The target is an unannotated protein from an Actinomycetes bacterium, and the sequence used may be just one domain of it.

Target sequence: MTEMSETEGSGETSGIDPIVLPGDSRLGATARLAISIHGVPAVRLGDTDVRFATRHAQLALYLLVIAGPEGIPADQLIATLWQGAVPKRAANSMRTMLWQIRRSLGQESWRLRRSRGMVLFDLDGVQLDFEPGSELRRDQILTGWAFRIPPAIQPLLIVAA

Starting minibinder sequence: MIKLFLVARKQKDGSYSAKLYIFIDDETEVIKFKNLSEEEIEELKEFVIKFNKLAKKIEEAEQ

The predicted pose of the binder on its target:
């Protein structure tokens, strides 16, 4: 009989290296994070598709990536994802979603931050199929995803008349 | 709950730049360091690892 639990060290810090050395293959090189938003979007870590627990978590990441390093106000993100929700319930849902995103990102989890009412995703060293901050055609991105446009990213999206 | 991440890069002049990410529950703060020696970056690495280990022990003791 196995004495050790398969969930040994299942605490929040287990299995995640808190030391990140981008571009140094000798000291903890990890697969490069790649995020594409054109066409059918995807998140990859090396050759592996990153899986998300919920579609809300995945959509939130895409919106944060489009927003770039300035991020999205937390209240706008909540309003986008949980229209009409009771404020306390929405705040709990947001915390759960951020946890879900971080869990999916693993060693890249440090990129997702919440600070001073903003939710931010650090794009340093991420391989992207677009230039952060550029204008994007709504009909050419996130194919297969229905979403409302948070005000923070509205100026970046060109919607056909 | 408090957790630290250290993101560091070696610069062209051989020194290091680093960002210390401090996660406090839902919130994150970032402290930036420039022109660190290799010895200083190794000290920061050790501090981060030790801090996270202690924080985990304290959290587990409260269960």
């Amino acid at each position: 009989m196995t004495e050790m639990s398969e969930t040994e060290g299942s605490g929040e810090t287990s299995g995640i290296d808190p030391i990140v050395l981008p571009g140094d293959s000798r000291l903890g090189a990890t697969a490069r994070l790649a995020i594409s938003i054109h066409g059918v979007p995807a998140v990859r870590l090396g050759d592996t598709d990153v899986r998300f627990a919920t579609r809300h978590a995945q959509l939130a990441l895409y919106l944060l990536v489009i927003a770039g390093p300035e991020g999205i106000p937390a209240d706008q993100l909540i309003a986008t994802l949980w229209q009409g929700a009771v404020p306390k319930r929405a705040a709990n849902s947001m915390r759960t979603m951020l946890w879900q995103i971080r869990r999916s990102l693993g060693q890249e989890s440090w990129r997702l931050r919440r600070s001073r009412g903003m939710v931010l995703f650090d794009l340093d060293g991420v391989q992207l199929d677009f230039e952060p901050g550029s204008e994007l055609r709504r009909d050419q991105i996130l194919t297969g995803w229905a979403f409302r446009i948070p005000p923070a990213i509205q100026p970046l999206l060109i919607v056909a008349a | 709950m408090i957790k630290l991440f250290l993101v560091a890069r070696k610069q062209k002049d051989g020194s290091y730049s680093a960002k210390l990410y401090i996660f406090i529950d839902d919130e994150t703060e970032v402290i930036k360091f420039k022109n660190l020696s290799e010895e200083e970056i190794e000290e920061l690495k050790e501090f981060v690892i030790k801090f996270n280990k202690l924080a985990k022990k304290i959290e587990e003791a409260e269960q």

Every structure, gain, loss and neutral effect described here is estimated by computation rather than measured.

## Design 1: positions 9, 27 and 59

The starting minibinder is the first template, the best design so far against which changes are judged. Changing R to D at position 9, E to D at position 27 and E to A at position 59 is predicted to be damaging.

In the template, R9 on the binder's first strand rests against target P22 and forms a salt bridge with target D124. Binder E27 only grazes the target, and E59 makes no lasting contact. The variant cannot be placed reliably, so its contacts are unknown. The charge reversal at position 9 is the likeliest culprit, since it would turn attraction to D124 into repulsion, but it is not tested alone.

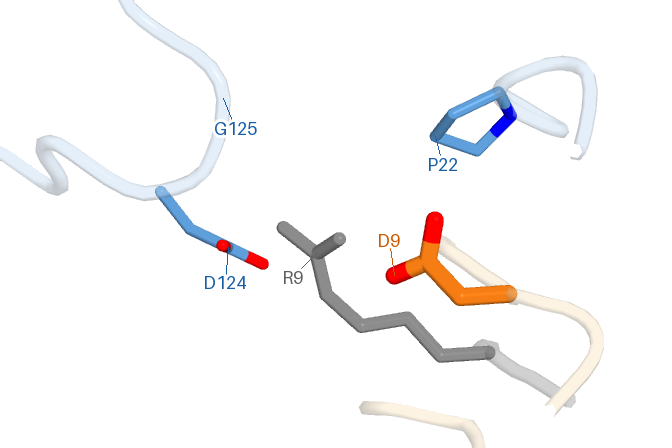
R to D at position 9 near target P22, D124 and G125, with the old side chain in gray, the new one in orange and target residues in blue. Only one of the repeated predictions is pictured each time, with dashes for its possible hydrogen bonds; only those that persist from model to model count as bonds in the text.

## Design 2: positions 6, 19 and 29

With L to Y at position 6, K to L at position 19 and E to D at position 29, the design scores far below the template.

Binder L6 hydrogen bonds through its backbone to target P18 and V20, while its side chain lies against target I19. Binder K19 and E29 only brush target D122 and S115, respectively. No trustworthy complex emerges for the variant. A bulky aromatic ring might disturb the backbone pairing, though the other changes could contribute.

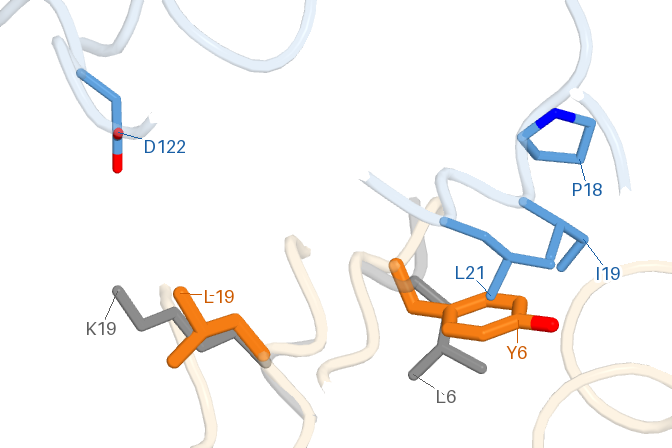
L to Y at position 6 and K to L at position 19, laid onto the template's pose beside target P18, I19, L21 and D122.

## Design 3: position 26

D to E at position 26 is predicted to be tolerated, with no clear gain or loss.

This binder loop residue forms a salt bridge with target R95. The longer glutamate keeps that bridge and also reaches target R114, while elsewhere binder K3 loses touch with target T13. An added salt bridge need not help, perhaps because exposed charges are already well satisfied by water. The template stays.

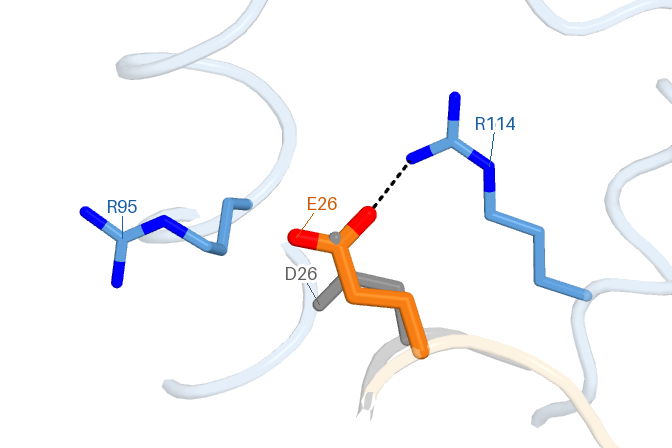
D to E at position 26 with target R95 and R114.

## Design 4: position 28

T to S at position 28 is predicted to be advantageous.

On the binder's third strand, T28 lies against target R113, pairs backbone to backbone with target R114 and hydrogen bonds through its backbone to target S115. Serine preserves all of this and adds hydrogen bonds to R113 and the backbone of R114. Binder F23 also comes into contact with R113. Removing threonine's methyl group probably lets the hydroxyl turn toward these partners in a tight space. This design becomes the template.

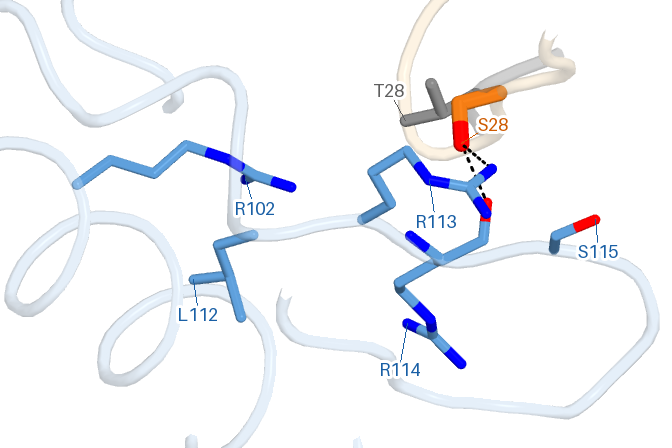
T to S at position 28 among target R102, L112, R113, R114 and S115.

## Design 5: position 26

On the new template, D to E at position 26 scores about level.

Here both aspartate and glutamate simply rest against target R95, and the bridge to target R114 does not appear. Binder Y16 gains a hydrogen bond to target R26, without evident benefit. The extra length again seems to matter little, and the change is not kept.

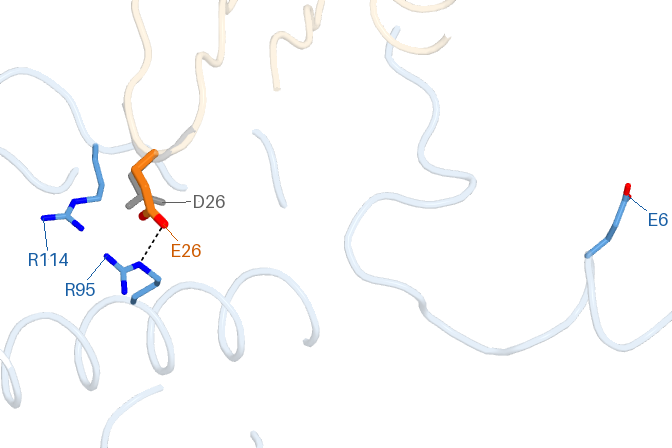
D to E at position 26 with target E6, R95 and R114.

## Design 6: positions 7, 29 and 48

Combining V to F at position 7, E to W at position 29 and V to D at position 48 brings a large predicted loss.

In the template, binder V7 nestles among target V20, P22 and W110, binder E29 forms a salt bridge with target R116, and V48 on the binder's helix touches target P18 and I19. The variant has no dependable position on the target. Each change offers a plausible reason: phenylalanine may crowd a snug site, tryptophan cannot form the salt bridge, and aspartate puts a charge against a nonpolar surface.

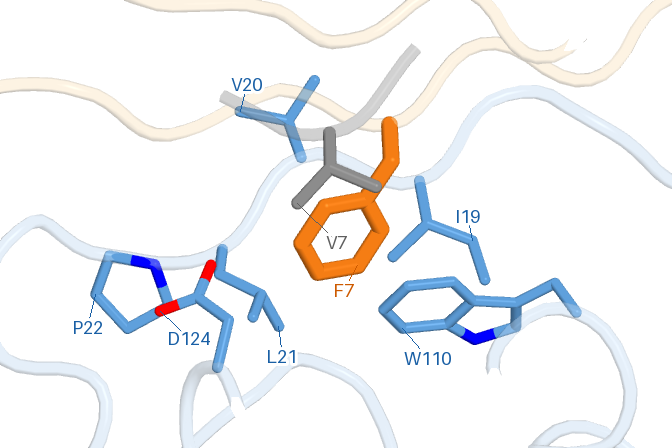
V to F at position 7 near target V20, P22 and W110.

## Design 7: positions 7, 28 and 29

A design with V to E at position 7, S to Y at position 28 and E to Y at position 29 is expected to be a much weaker binder.

Again the modelled complex is too uncertain to give new contacts. Glutamate would bring a charge into the hydrophobic site that binder V7 fills. Tyrosine is probably too large to copy the close hydrogen bonding of binder S28 to target R113 and R114, and at position 29 it gives up the charge pairing with target R116. These effects cannot be separated.

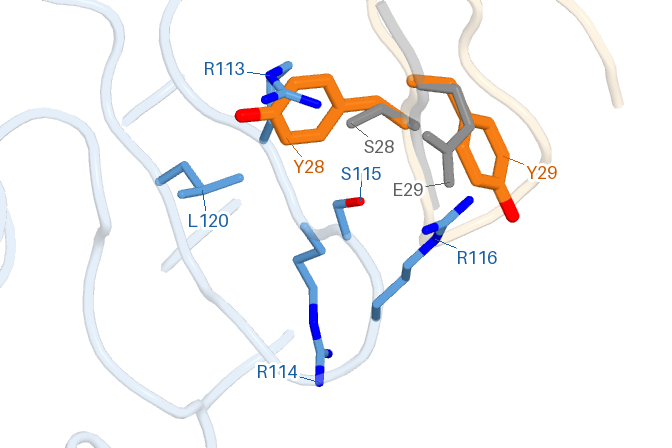
S to Y at position 28 and E to Y at position 29, laid onto the template's pose beside target R113, R114, S115 and R116.

## Design 8: positions 5, 21 and 26

F to W at position 5, Y to V at position 21 and D to E at position 26 together yield a large predicted gain.

Binder F5 touches target I16, P18 and W110. The broader tryptophan ring keeps these neighbors and extends to target V20 and Q107. On the binder's second strand, valine at position 21 retains contact with target R113 but gives up tyrosine's contact with W110 and its hydrogen bond to target D122. Binder E26 forms salt bridges with target R95 and R114, while binder V48 loses contact with P18.

Since E26 was neutral alone, positions 5 and 21 are the likelier sources of the gain. Tryptophan may cover the hydrophobic patch more fully while valine leaves room around W110, but neither is isolated. All three changes enter the template.

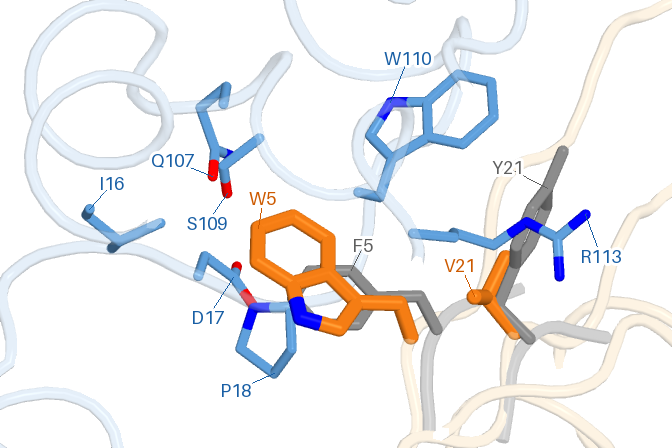
F to W at position 5 and Y to V at position 21 near target I16, P18, Q107, W110 and R113.

## Design 9: positions 3, 5 and 28

Changing K to R at position 3, W to L at position 5 and S to R at position 28 is predicted to be severely damaging.

Binder K3 has no persistent partner in this template, whereas W5 and S28 are closely engaged. The variant finds no convincing binding position. Leucine would cover less of the patch around target P18 and W110, and arginine at position 28 would replace a small hydroxyl with a long, positive side chain beside target R113 and R114. Either could account for the loss.

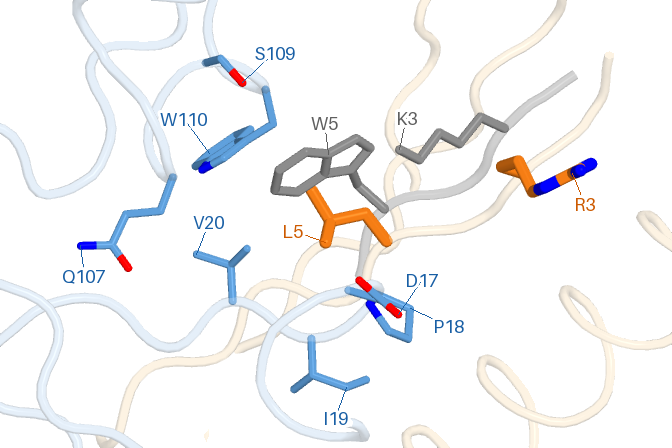
W to L at position 5 and K to R at position 3 near target P18, V20, Q107 and W110.

## Design 10: position 27

With E to L at position 27, the design scores below the template.

Binder E27 hydrogen bonds to the backbone of target R116. Leucine cannot do so and leans against target R114 instead. Binder S28 also loses its hydrogen bond to target R113. New contacts from binder K10 to target P22 and from binder E29 to target S115 evidently do not compensate. This arginine-rich edge appears to suit a polar, acidic partner better than a hydrophobic one.

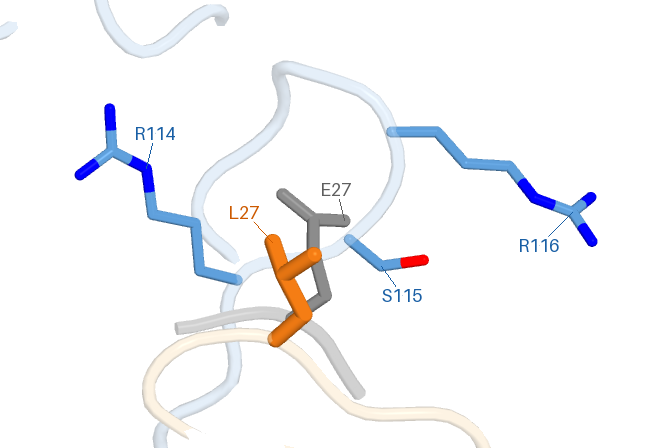
E to L at position 27 beside target R114, S115 and R116.

## Design 11: positions 1, 9 and 59

M to G at position 1, R to K at position 9 and E to D at position 59 give a design that is expected to be a stronger binder.

Lysine keeps arginine's salt bridge to target D124, and binder positions 1 and 59 make no sustained contact before or after. The contacts therefore do not explain the gain. The three changes are carried into the template together.

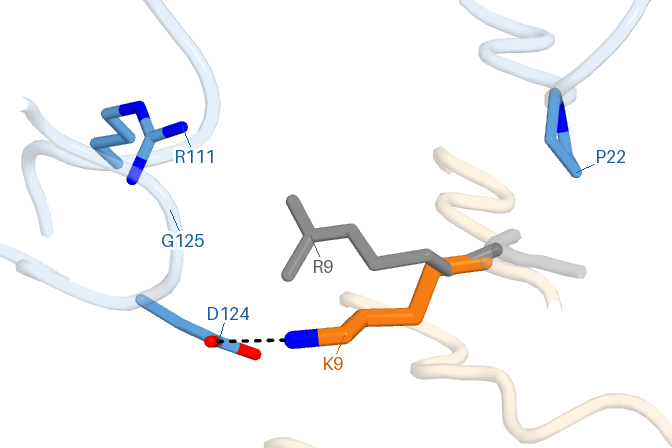
R to K at position 9 near target P22, R111, D124 and G125.

## Design 12: position 32

K to E at position 32 has a neutral predicted effect.

Although this position lies on the binder's third strand, neither side chain engages the target, which probably explains why a charge reversal is tolerated. The template keeps K32.

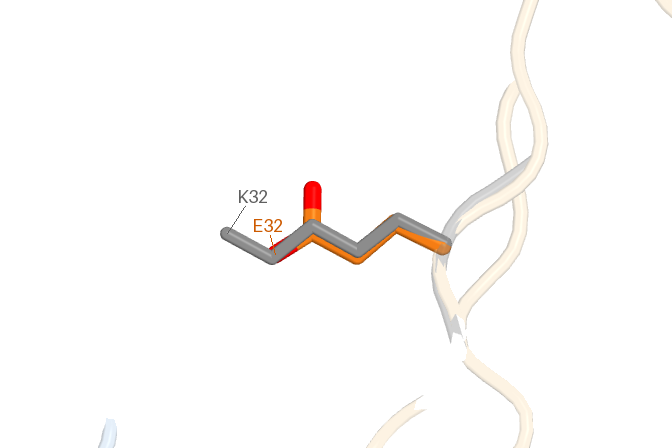
K to E at position 32, with no target residue close enough to be drawn.

## Design 13: positions 9, 17 and 35

A predicted loss follows from K to R at position 9, S to T at position 17 and N to G at position 35.

Binder R9 keeps the salt bridge to target D124 and adds a hydrogen bond to its backbone, but it also approaches the like charge of target R111, and the binder shifts on the target. Binder positions 17 and 35 remain out of contact. Repulsion from R111 would fit the preference for lysine hinted at in design 11, although both comparisons include other changes. The template is retained.

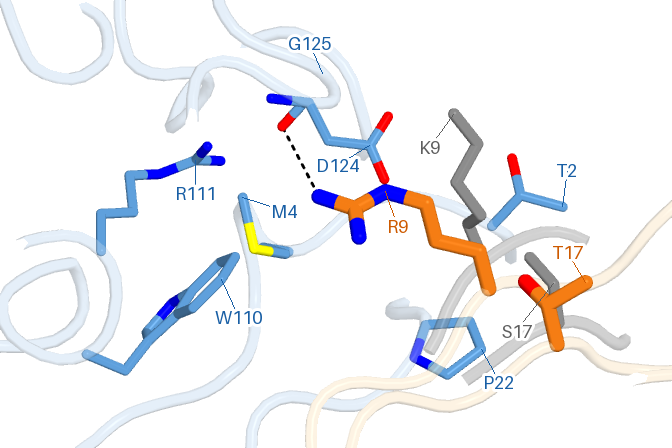
K to R at position 9 and S to T at position 17 near target P22, R111 and D124.

## Design 14: positions 5, 16 and 26

The design carrying W to F at position 5, Y to W at position 16 and E to D at position 26 is expected to be a weaker binder.

Phenylalanine retains target I16, P18 and W110 but loses tryptophan's reach to target D17, V20 and Q107. Binder position 16 trades contact with target P22 for target L21, while binder V7 picks up P22. Binder D26 keeps the bridge to target R95 but not to R114. The result supports a role for W5 without proving it, and the template is unchanged.

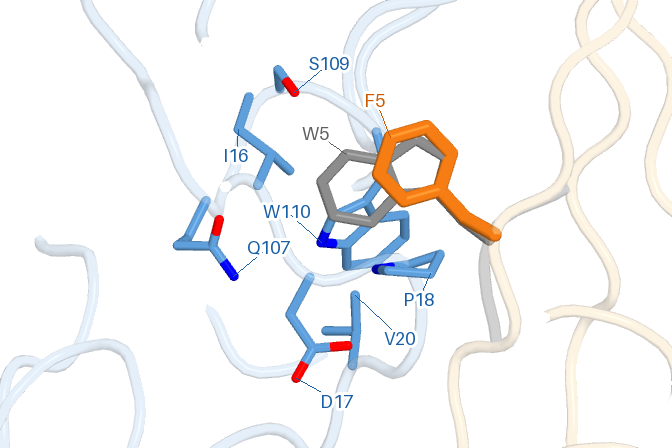
W to F at position 5 among target I16, D17, P18, V20, Q107 and W110.

## Design 15: position 3

K to L at position 3 is predicted to be tolerated, scoring much like the template.

Binder K3 touches target P18 in this template, while leucine makes no regular contact. The lysine's contacts come and go between designs, suggesting a peripheral role. The change is not adopted.

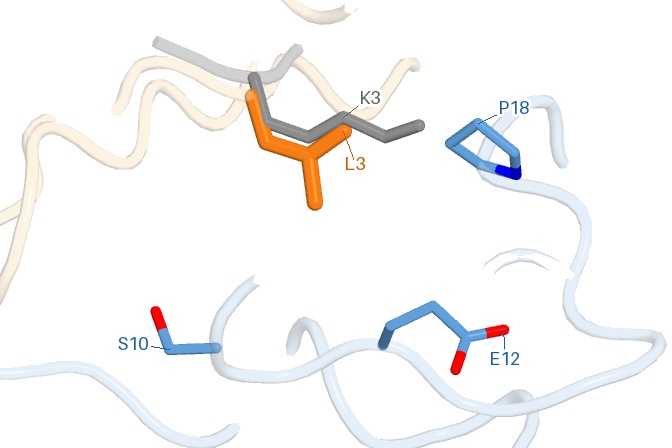
K to L at position 3 near target S10, E12 and P18.

## Design 16: positions 6, 10 and 21

With L to F at position 6, K to H at position 10 and V to F at position 21, the design scores far below the template.

Binder F6 keeps the backbone bonds to target P18 and V20 and adds contact with target I19. Binder F21 touches target W110 as well as R113. Binder H10 loses lysine's faint contact with target P22, and binder Y16 also leaves P22. These contacts do not readily explain so large a loss. The new rings may strain the interface or the binder's fold, which would fit the earlier results with tyrosine at positions 6 and 21.

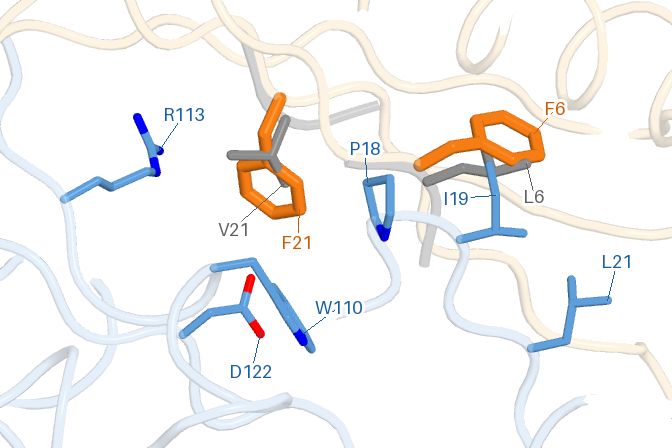
L to F at position 6 and V to F at position 21 near target P18, I19, W110 and R113.

## What the predictions favor

Design 11 is the best overall. It has a confidently modelled interface and scores far above the starting minibinder, from which it differs by G1, W5, K9, V21, E26, S28 and D59.

Final sequence: GIKLWLVAKKQKDGSYSAKLVIFIDEESEVIKFKNLSEEEIEELKEFVIKFNKLAKKIDEAEQ

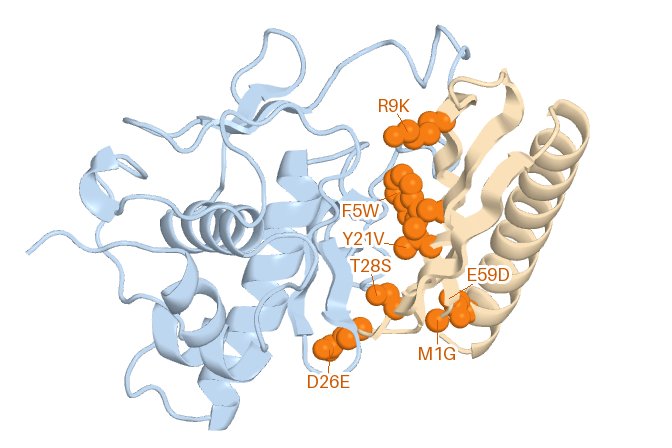
The whole final complex, with the target in pale blue, the binder in pale orange and side chains that differ from the start as orange spheres.

The predictions favor a binder that grips two regions of the target. At the hydrophobic region, the backbones of binder L6 and A8 pair with target P18 and V20. A broad aromatic side chain at position 5, preferably tryptophan, and a compact valine at position 7 cover target V20 and W110, while binder K45, V48 and I49 lie against target I19. Nearby, position 9 appears to need a positive charge for target D124, with lysine tentatively preferred.

At the arginine-rich region, the best-supported choices are a small serine at binder position 28, hydrogen bonding to target R113 and R114, and glutamate rather than leucine at position 27. Binder V21, F23 and V30 rest against R113. Acidic residues at positions 26 and 29 complement target R95, R114 and R116, with little to choose between D and E at position 26 alone. Positions 3 and 32 tolerate the single changes tried.

The predictions disfavor aromatic rings at binder positions 6 and 21, bulk at positions 7 and 28, a smaller side chain at position 5, negative charge at positions 7, 9 and 48, and loss of the acid at position 29. These warnings come from combined changes, so each is less certain than the single-change results at positions 27 and 28.